A nanobody against an Immunity protein 30 domain-containing protein

The target, an Immunity protein 30 domain-containing protein from Enterobacterales, is modelled with this sequence: MDIRHQYNEALNKLEEHVNDGLRDLINIYCVAIDSFENDIVDSIALYVIDMGNKDTCRYLEEILSVKEDPYLVKEFNEWIKEIKKKN

The starting binder is a nanobody (VHH) with this sequence: EVQLVESGGGLVQPGGSLRLSCAASGFTFKIQSMSWVRQAPGKGLEWVATISGRGSLTYYVDSVKGRFTISRDNAKKSLYLQMNSLRAEDTAVYYCARLYGGSRYYSGEINIAHRGQGTLVTVSS

Predicted complex (target, then binder):
Amino acid sequence: MDIRHQYNEALNKLEEHVNDGLRDLINIYCVAIDSFENDIVDSIALYVIDMGNKDTCRYLEEILSVKEDPYLVKEFNEWIKEIKKKN
Amino acid sequence: EVQLVESGGGLVQPGGSLRLSCAASGFTFKIQSMSWVRQAPGKGLEWVATISGRGSLTYYVDSVKGRFTISRDNAKKSLYLQMNSLRAEDTAVYYCARLYGGSRYYSGEINIAHRGQGTLVTVSS
Repeated sequence: MDIRHQYNEALNKLEEHVNDGLRDLINIYCVAIDSFENDIVDSIALYVIDMGNKDTCRYLEEILSVKEDPYLVKEFNEWIKEIKKKN
Repeated sequence: EVQLVESGGGLVQPGGSLRLSCAASGFTFKIQSMSWVRQAPGKGLEWVATISGRGSLTYYVDSVKGRFTISRDNAKKSLYLQMNSLRAEDTAVYYCARLYGGSRYYSGEINIAHRGQGTLVTVSS
């Protein structure tokens, strides 16, 4: 699995398809948190908080409805909080 | 092709100020998080600061917090570092950089996608 390639492709989507790009980054985050790809993990949080919107928050809430990982729950709730502050 | 060109370095006395600039081209600047990294003589690279694509988030290494300010002008495709209260330990070549990842909390491994040739800052009495 070439997670850095997937990450770069997701970033490219942010130019014209911001919601699709952020959704891809969030999916990559869920895979990467167990792989010790710390630079990608921290970077994804940065892009999601910086560029996130109402649709981003809905997607995060959808994932939270089916995932129970305490780390993801903590991080995604913090992301939702930060995105709402800026909007 | 990605191009990053730093400028604004020079010789300054302790307590002085400098403003570094970086002109960027060859990528969608307004989306990408951007960083400053530095390399003191005979030392490894040290991450200094990161700013998000829209500029809403900034992060700094502890040793520069309160003294340095990272900023960007997306219309001019330019990145800046305002350095105040300079100390001898700030002496380094400063690089404008795109990192493969960004960093909110840097732990020492820097994964640079692109950087410029750097601009030298010397802080000396």

The site is largely helical and mixes acidic side chains with exposed hydrophobic ones. The binder's CDR1 loop lies against target L14, E15 and Y47, CDR2 gathers around target D50 and its neighbours L46, I49 and M51, and CDR3 reaches target D39 and E75. Residues are numbered sequentially along each chain, without an antibody numbering scheme.

All structures and outcomes here come from computation, and no affinity has been measured. Each design carries substitutions in the binder and is compared with the parent sequence, the best one up to that point.

The first design combines Q to Y at position 32, S to T at position 107 and A to E at position 113. It scores above the start and becomes the parent sequence. Q32 hydrogen-bonds to target Y47, whereas Y32 only brushes target L11, N12 and Y47. Positions 107 and 113 make no lasting contact before or after. Elsewhere, binder Y100 settles against target Y7, while the R104 salt bridge to target E75 and the N111 hydrogen bond to target D39 disappear. This mixed exchange does not single out a cause.

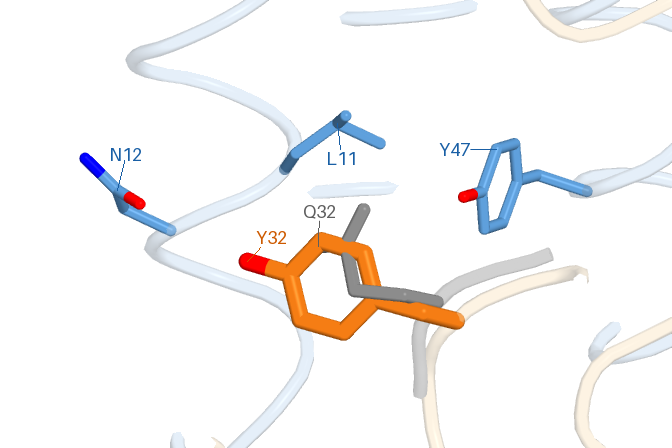
Q to Y at position 32, with the old side chain gray, the new one orange, and target L11, N12 and Y47 blue. Throughout, dashed lines are the polar contacts of just the one model drawn; some don't hold up in repeat predictions, and the text doesn't count them.

With Y to V at position 59, predicted binding is greatly reduced. The tyrosine rests on target L46, but valine makes no lasting contact, and binder Y100 also loses its packing against target R4 and Y7. Valine is probably too short to cover the exposed leucine.

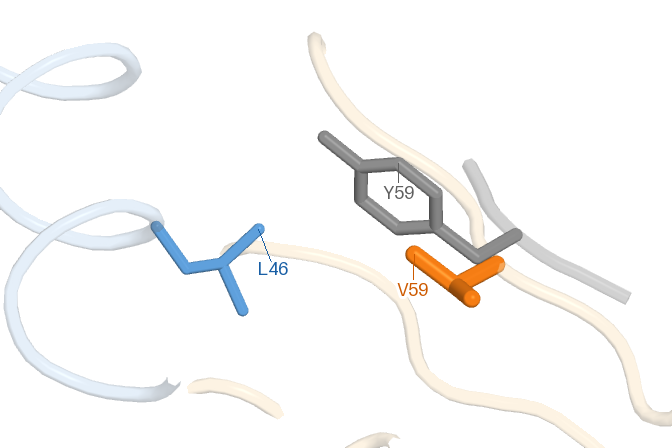
Y to V at position 59, beside target L46.

A design with S to N at position 52 scores far below the parent sequence. The serine fits against target L46 and D50 and hydrogen-bonds to the latter, whereas the asparagine variant cannot be placed reliably on the target. An amide can also donate hydrogen bonds, so the difficulty may be its greater size.

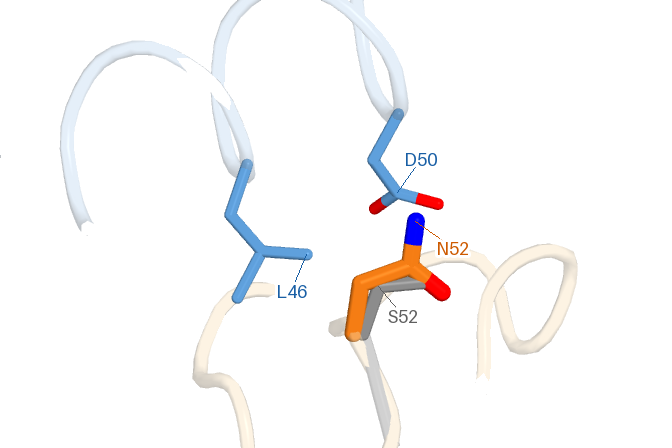
S to N at position 52, overlaid on the parent pose with target L46 and D50.

Together, R to M at position 54, G to N at position 55 and S to E at position 56 are expected to give a much weaker binder. M54 keeps the backbone hydrogen bond to target D50 and the packing on M51, but no longer packs on D50. N55 adds hydrogen bonding to that aspartate, and binder I31 gains contact with target M51. However, E56 gives up the serine's bond to target D50 and its contact with K86, and binder L57 leaves target I49. A carboxylate near the aspartate may be repelled, though its effect is not isolated.

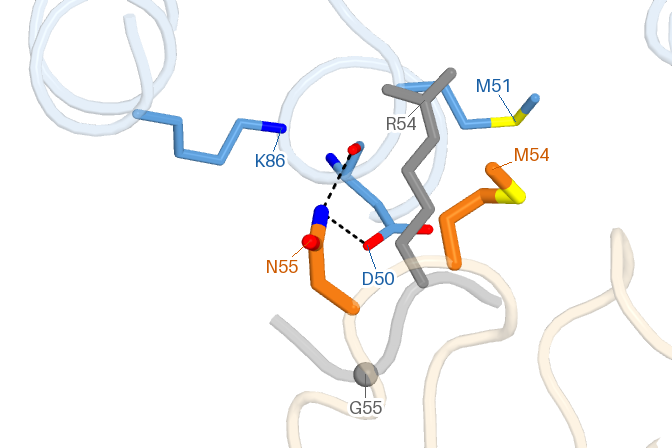
R to M at position 54 and G to N at position 55, with target D50, M51 and K86.

The modelled interface deteriorates with G to Y at position 55. Glycine only grazes target D50, while tyrosine bonds to it through the backbone and lies against target D50 and K86. Binder Y100 also gains a hydrogen bond to target N8. The neighbours appear to pay for this: R54 stops packing on target D50, and S56 loses its hold on target D50 and K86. New contacts can evidently displace more useful ones.

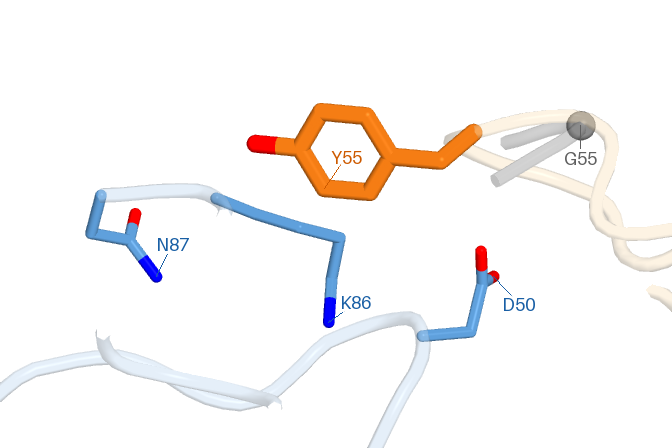
G to Y at position 55, near target D50, K86 and N87.

The design carrying G to L at position 53 is predicted to bind far more weakly. The glycine backbone hydrogen-bonds to target D50, and with leucine no dependable arrangement of the complex emerges. A long, branched side chain may not fit where the loop approaches the helix so closely.

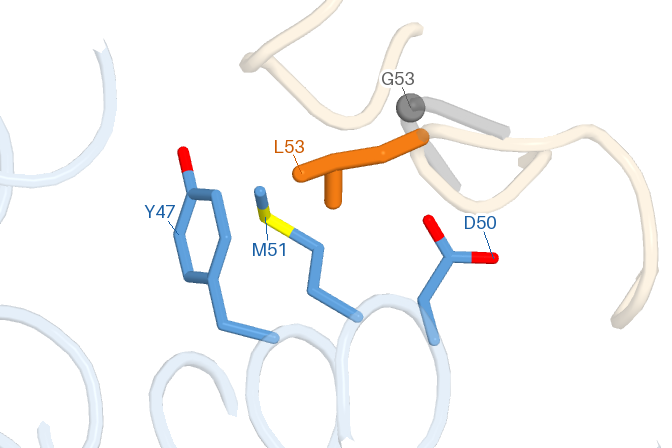
G to L at position 53, with target Y47, D50 and M51.

Combining I to R at position 31, Y to E at position 32 and S to D at position 56 sharply reduces predicted binding. In the parent sequence, I31 packs against target L14 and E15, Y32 lightly meets the nearby surface, and S56 bonds to target D50. The variant's placement is uncertain. Burying new charges is plausibly costly, but no single substitution can be blamed.

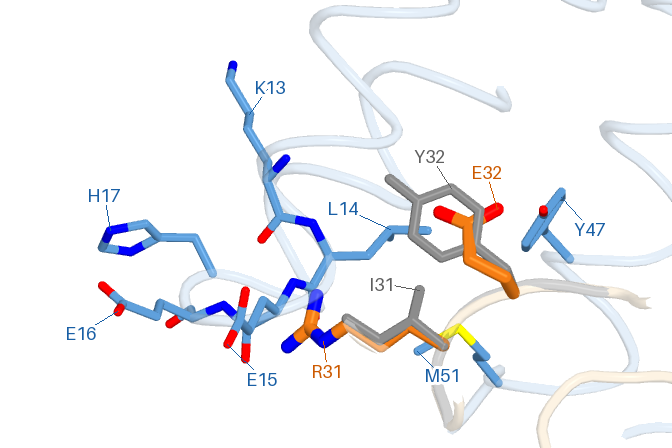
I to R at position 31 and Y to E at position 32, overlaid on the parent pose near target L14, E15, Y47 and M51.

With R to Y at position 104, the design scores below the parent sequence. In the current parent, the arginine lies against target D42 and L46 and holds D42 through a salt bridge and a backbone hydrogen bond. Tyrosine keeps no persistent contact, which suggests that this acidic patch prefers a flexible, positive side chain to a neutral ring.

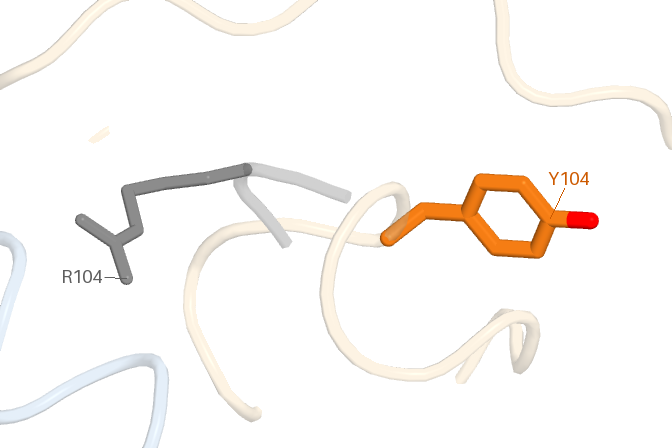
R to Y at position 104, with the parent binder overlaid on the variant's pose and no target residue near enough to draw.

The next design has Y to R at position 32, S to G at position 56 and G to S at position 102, and its modelled interface deteriorates severely. R32, like the tyrosine, only skims target L11 and Y47. S102 replaces glancing contacts with a main-chain hydrogen bond to target D39 and packing on S43. G56, lacking a hydroxyl, loses the bond to target D50 along with the contact to K86. That loss is a likely contributor, although the other changes may share the cost.

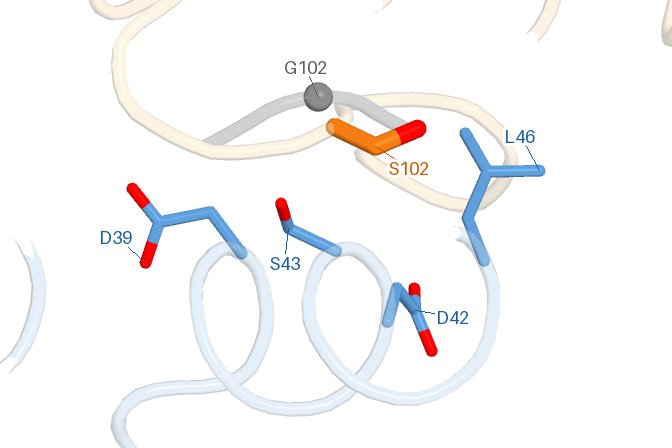
G to S at position 102, with target D39, D42, S43 and L46.

A design with I to P at position 31, S to Y at position 52 and G to N at position 102 is expected to be a far weaker binder. The parent residues respectively pack on target L14 and E15, bond to target D50, and brush target D39, D42 and S43. The variant finds no well-defined binding mode. Crowding at position 52 would agree with the asparagine result there, but proline could also distort CDR1.

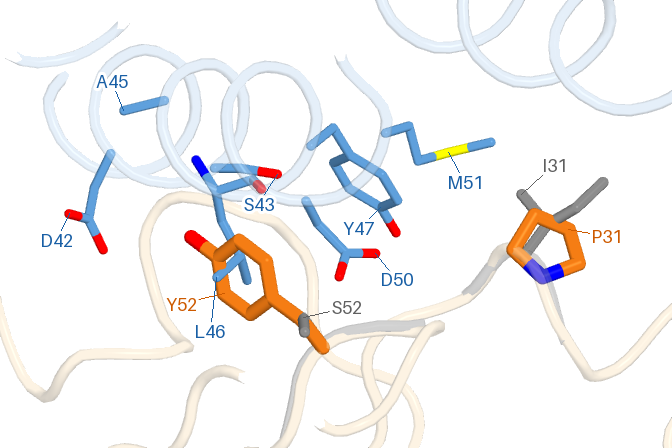
S to Y at position 52 and I to P at position 31, overlaid on the parent pose near target L46, Y47, D50 and M51.

R to K at position 54, S to T at position 56 and Y to F at position 59 together score far below the parent sequence. Most contacts survive: K54 and T56 still hydrogen-bond to target D50, and F59 still covers target L46. Lysine lacks the arginine's packing on target M51, but the contacts do not explain so large a fall.

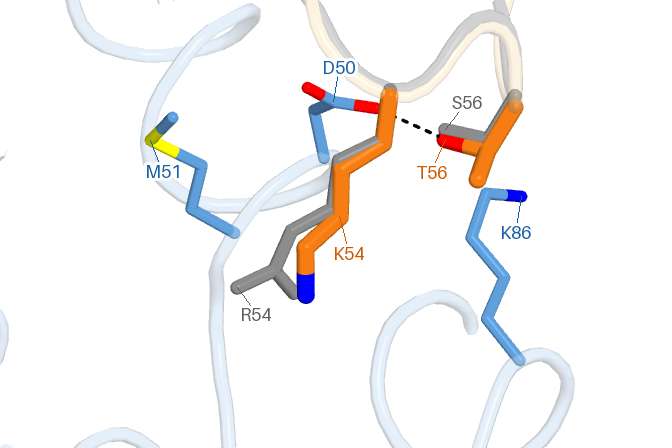
S to T at position 56 and R to K at position 54, with target D50, M51 and K86.

On its own, S to N at position 56 greatly reduces predicted binding. Serine bonds to target D50 and touches K86, whereas the asparagine design has no trustworthy docked structure. As at position 52, a small hydroxyl seems to suit the aspartate. Every combination that replaces S56 also fares badly, which is consistent with a preference for serine itself.

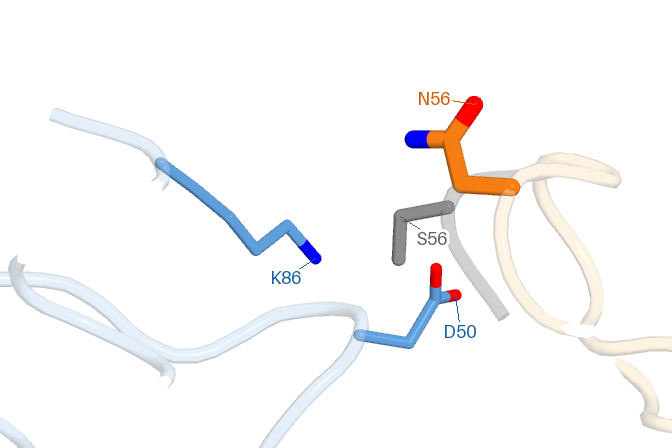
S to N at position 56, beside target D50 and K86.

After Y to G at position 100, the nanobody is predicted to bind much more weakly. The ring lies against target R4 and Y7, and without it the binder's position is unresolved. Glycine removes a broad packing surface and probably loosens CDR3 as well.

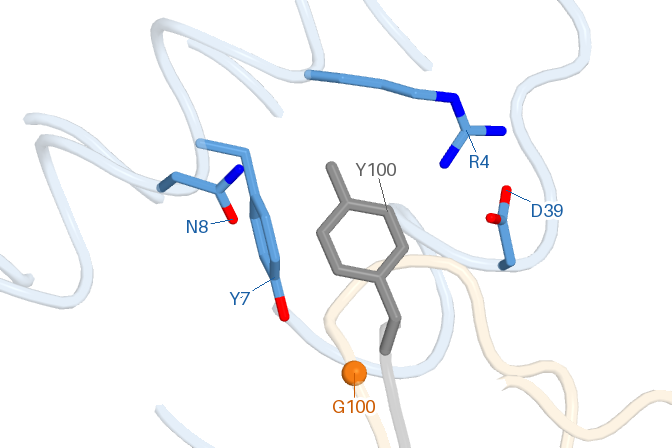
Y to G at position 100, with target R4, Y7, N8 and D39.

With S to I at position 33, predicted binding is greatly improved, and this design becomes the parent sequence. Isoleucine keeps the serine's backbone hydrogen bond to target Y47 and adds packing against target S43, L46 and Y47. Binder E113 also forms a salt bridge with target R4, while S52 gives up its contact with target L46. The likely benefit is that a nonpolar side chain now covers a largely hydrophobic stretch of helix without disturbing the backbone bond.

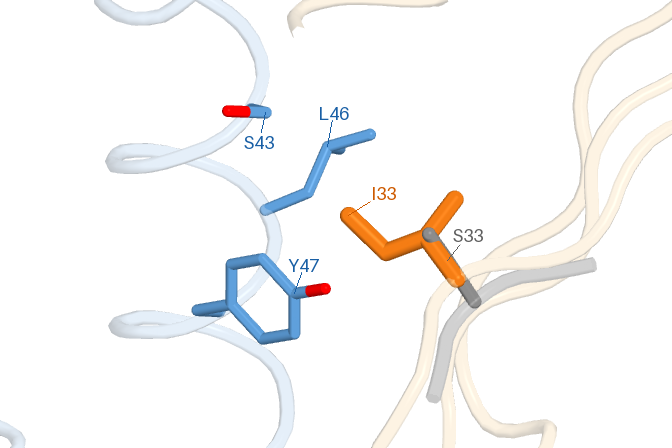
S to I at position 33, with target S43, L46 and Y47.

Repeated in this new background, S to N at position 52 again scores far below the parent sequence. Serine here packs on and bonds to target D50, and asparagine again leaves the complex poorly defined. The added packing from I33 apparently does not relax the demand for a small residue.

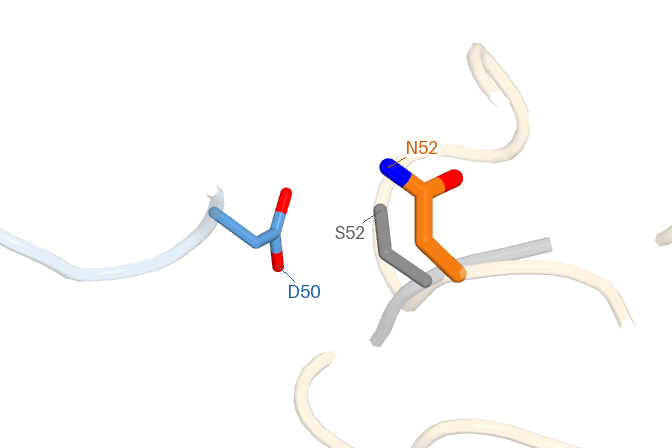
S to N at position 52, beside target D50.

The design with G to P at position 53 is predicted to bind more tightly and is carried forward as the parent sequence. Proline has no backbone NH, and the glycine's hydrogen bond to target D50 is lost, but the ring nestles against target Y47, D50 and M51. Given the leucine result in an earlier parent, shape seems to matter: a compact ring may fill the space and steady the turn where a longer side chain crowds it.

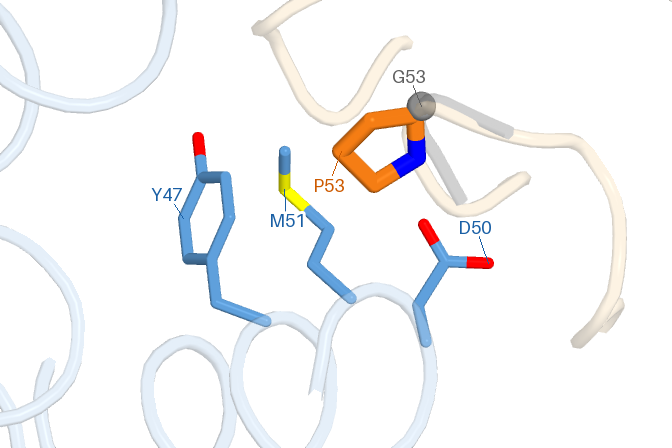
G to P at position 53, with target Y47, D50 and M51.

The modelled interface deteriorates sharply with I to Q at position 31. Glutamine contacts target L14 and E15 as isoleucine does, and even adds a hydrogen bond to the L14 backbone. That bond may not repay the cost of stripping water from an amide and placing it against a leucine.

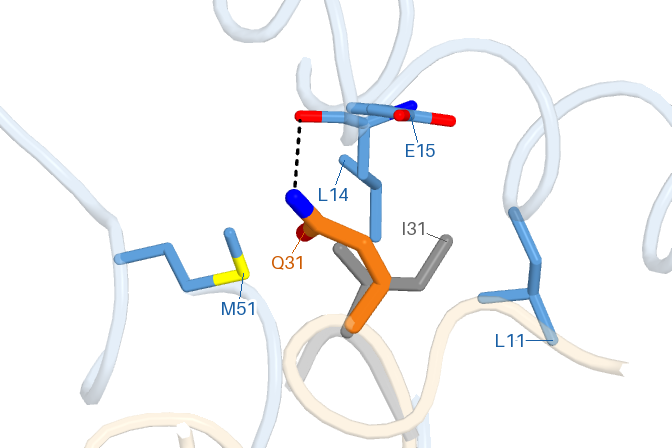
I to Q at position 31, with target L11, L14, E15 and M51.

A design with I to V at position 33 is expected to be a weaker binder. Valine preserves the backbone bond to target Y47 and the packing on L46 and Y47, but no longer reaches target S43. Together with the serine comparison, this suggests that the position rewards both nonpolar character and sufficient length.

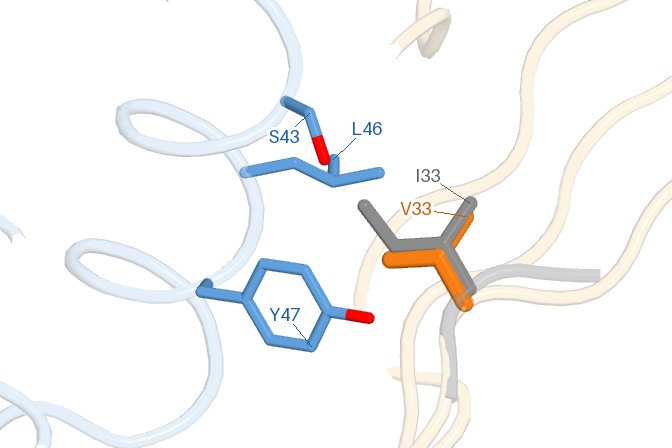
I to V at position 33, with target S43, L46 and Y47.

When I to V at position 33 is joined by Y to F at position 100 and G to D at position 102, the design scores far below the parent sequence. V33 again misses target S43, while F100 retains the tyrosine's packing on target R4, Y7 and I40. D102, like glycine, makes only light contact, but brings a negative charge near target D39 and D42. The salt bridge from binder E113 to target R4 is also lost. Repulsion could explain the larger drop than with valine alone, though an effect of F100 cannot be excluded.

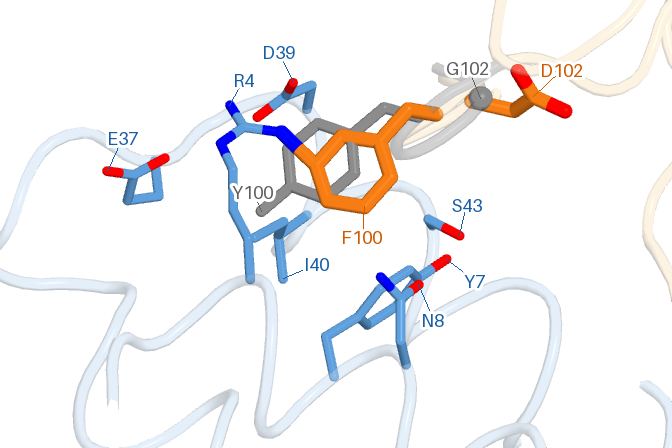
Y to F at position 100 and G to D at position 102, near target R4, Y7, D39, I40 and S43.

The best design overall keeps Q to Y at position 32, S to I at position 33, G to P at position 53, S to T at position 107 and A to E at position 113. It scores far above the start, and its interface is predicted with confidence.

Its sequence is: EVQLVESGGGLVQPGGSLRLSCAASGFTFKIYIMSWVRQAPGKGLEWVATISPRGSLTYYVDSVKGRFTISRDNAKKSLYLQMNSLRAEDTAVYYCARLYGGSRYYTGEINIEHRGQGTLVTVSS

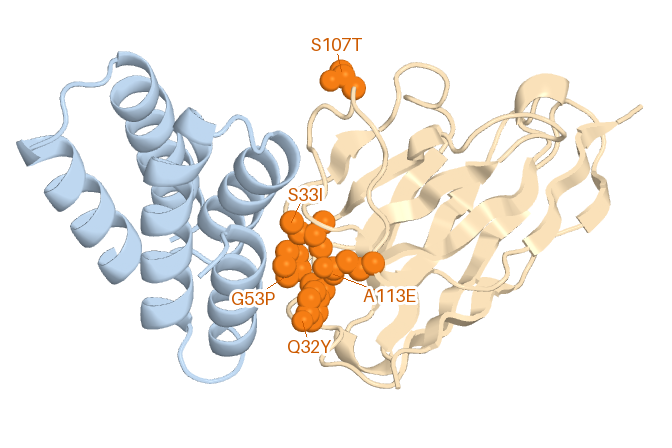
The whole final complex, with the target pale blue, the binder pale orange and the side chains that differ from the start as orange spheres.

Against this target, the predictions favor close nonpolar packing around target L46, Y47 and M51, combined with hydrogen bonding to target D50. On the binder, that means isoleucine at position 33, a compact proline at 53 and tyrosine at 59, with small serines at 52 and 56 and the backbone of R54 engaging the aspartate. Around this core, they favor a hydrophobic residue at binder position 31 against target L14, an aromatic ring at 100 against target R4, Y7 and I40, and arginine at 104, which pairs with target D42 in an earlier parent and E75 in the final design. Binder Y32 rests on target L11 and E113 pairs with target R4, but neither is tested alone.

The predictions disfavor enlarging the serines at binder positions 52 and 56, placing bulky side chains at 53 or 55, making 31 polar, and shortening the side chains at 33, 59 or 100. Negative charge near target D39, D42 or D50 also looks unfavorable, although that evidence comes only from combined substitutions. An extra hydrogen bond is not enough to improve predicted binding when it comes at the expense of this fit.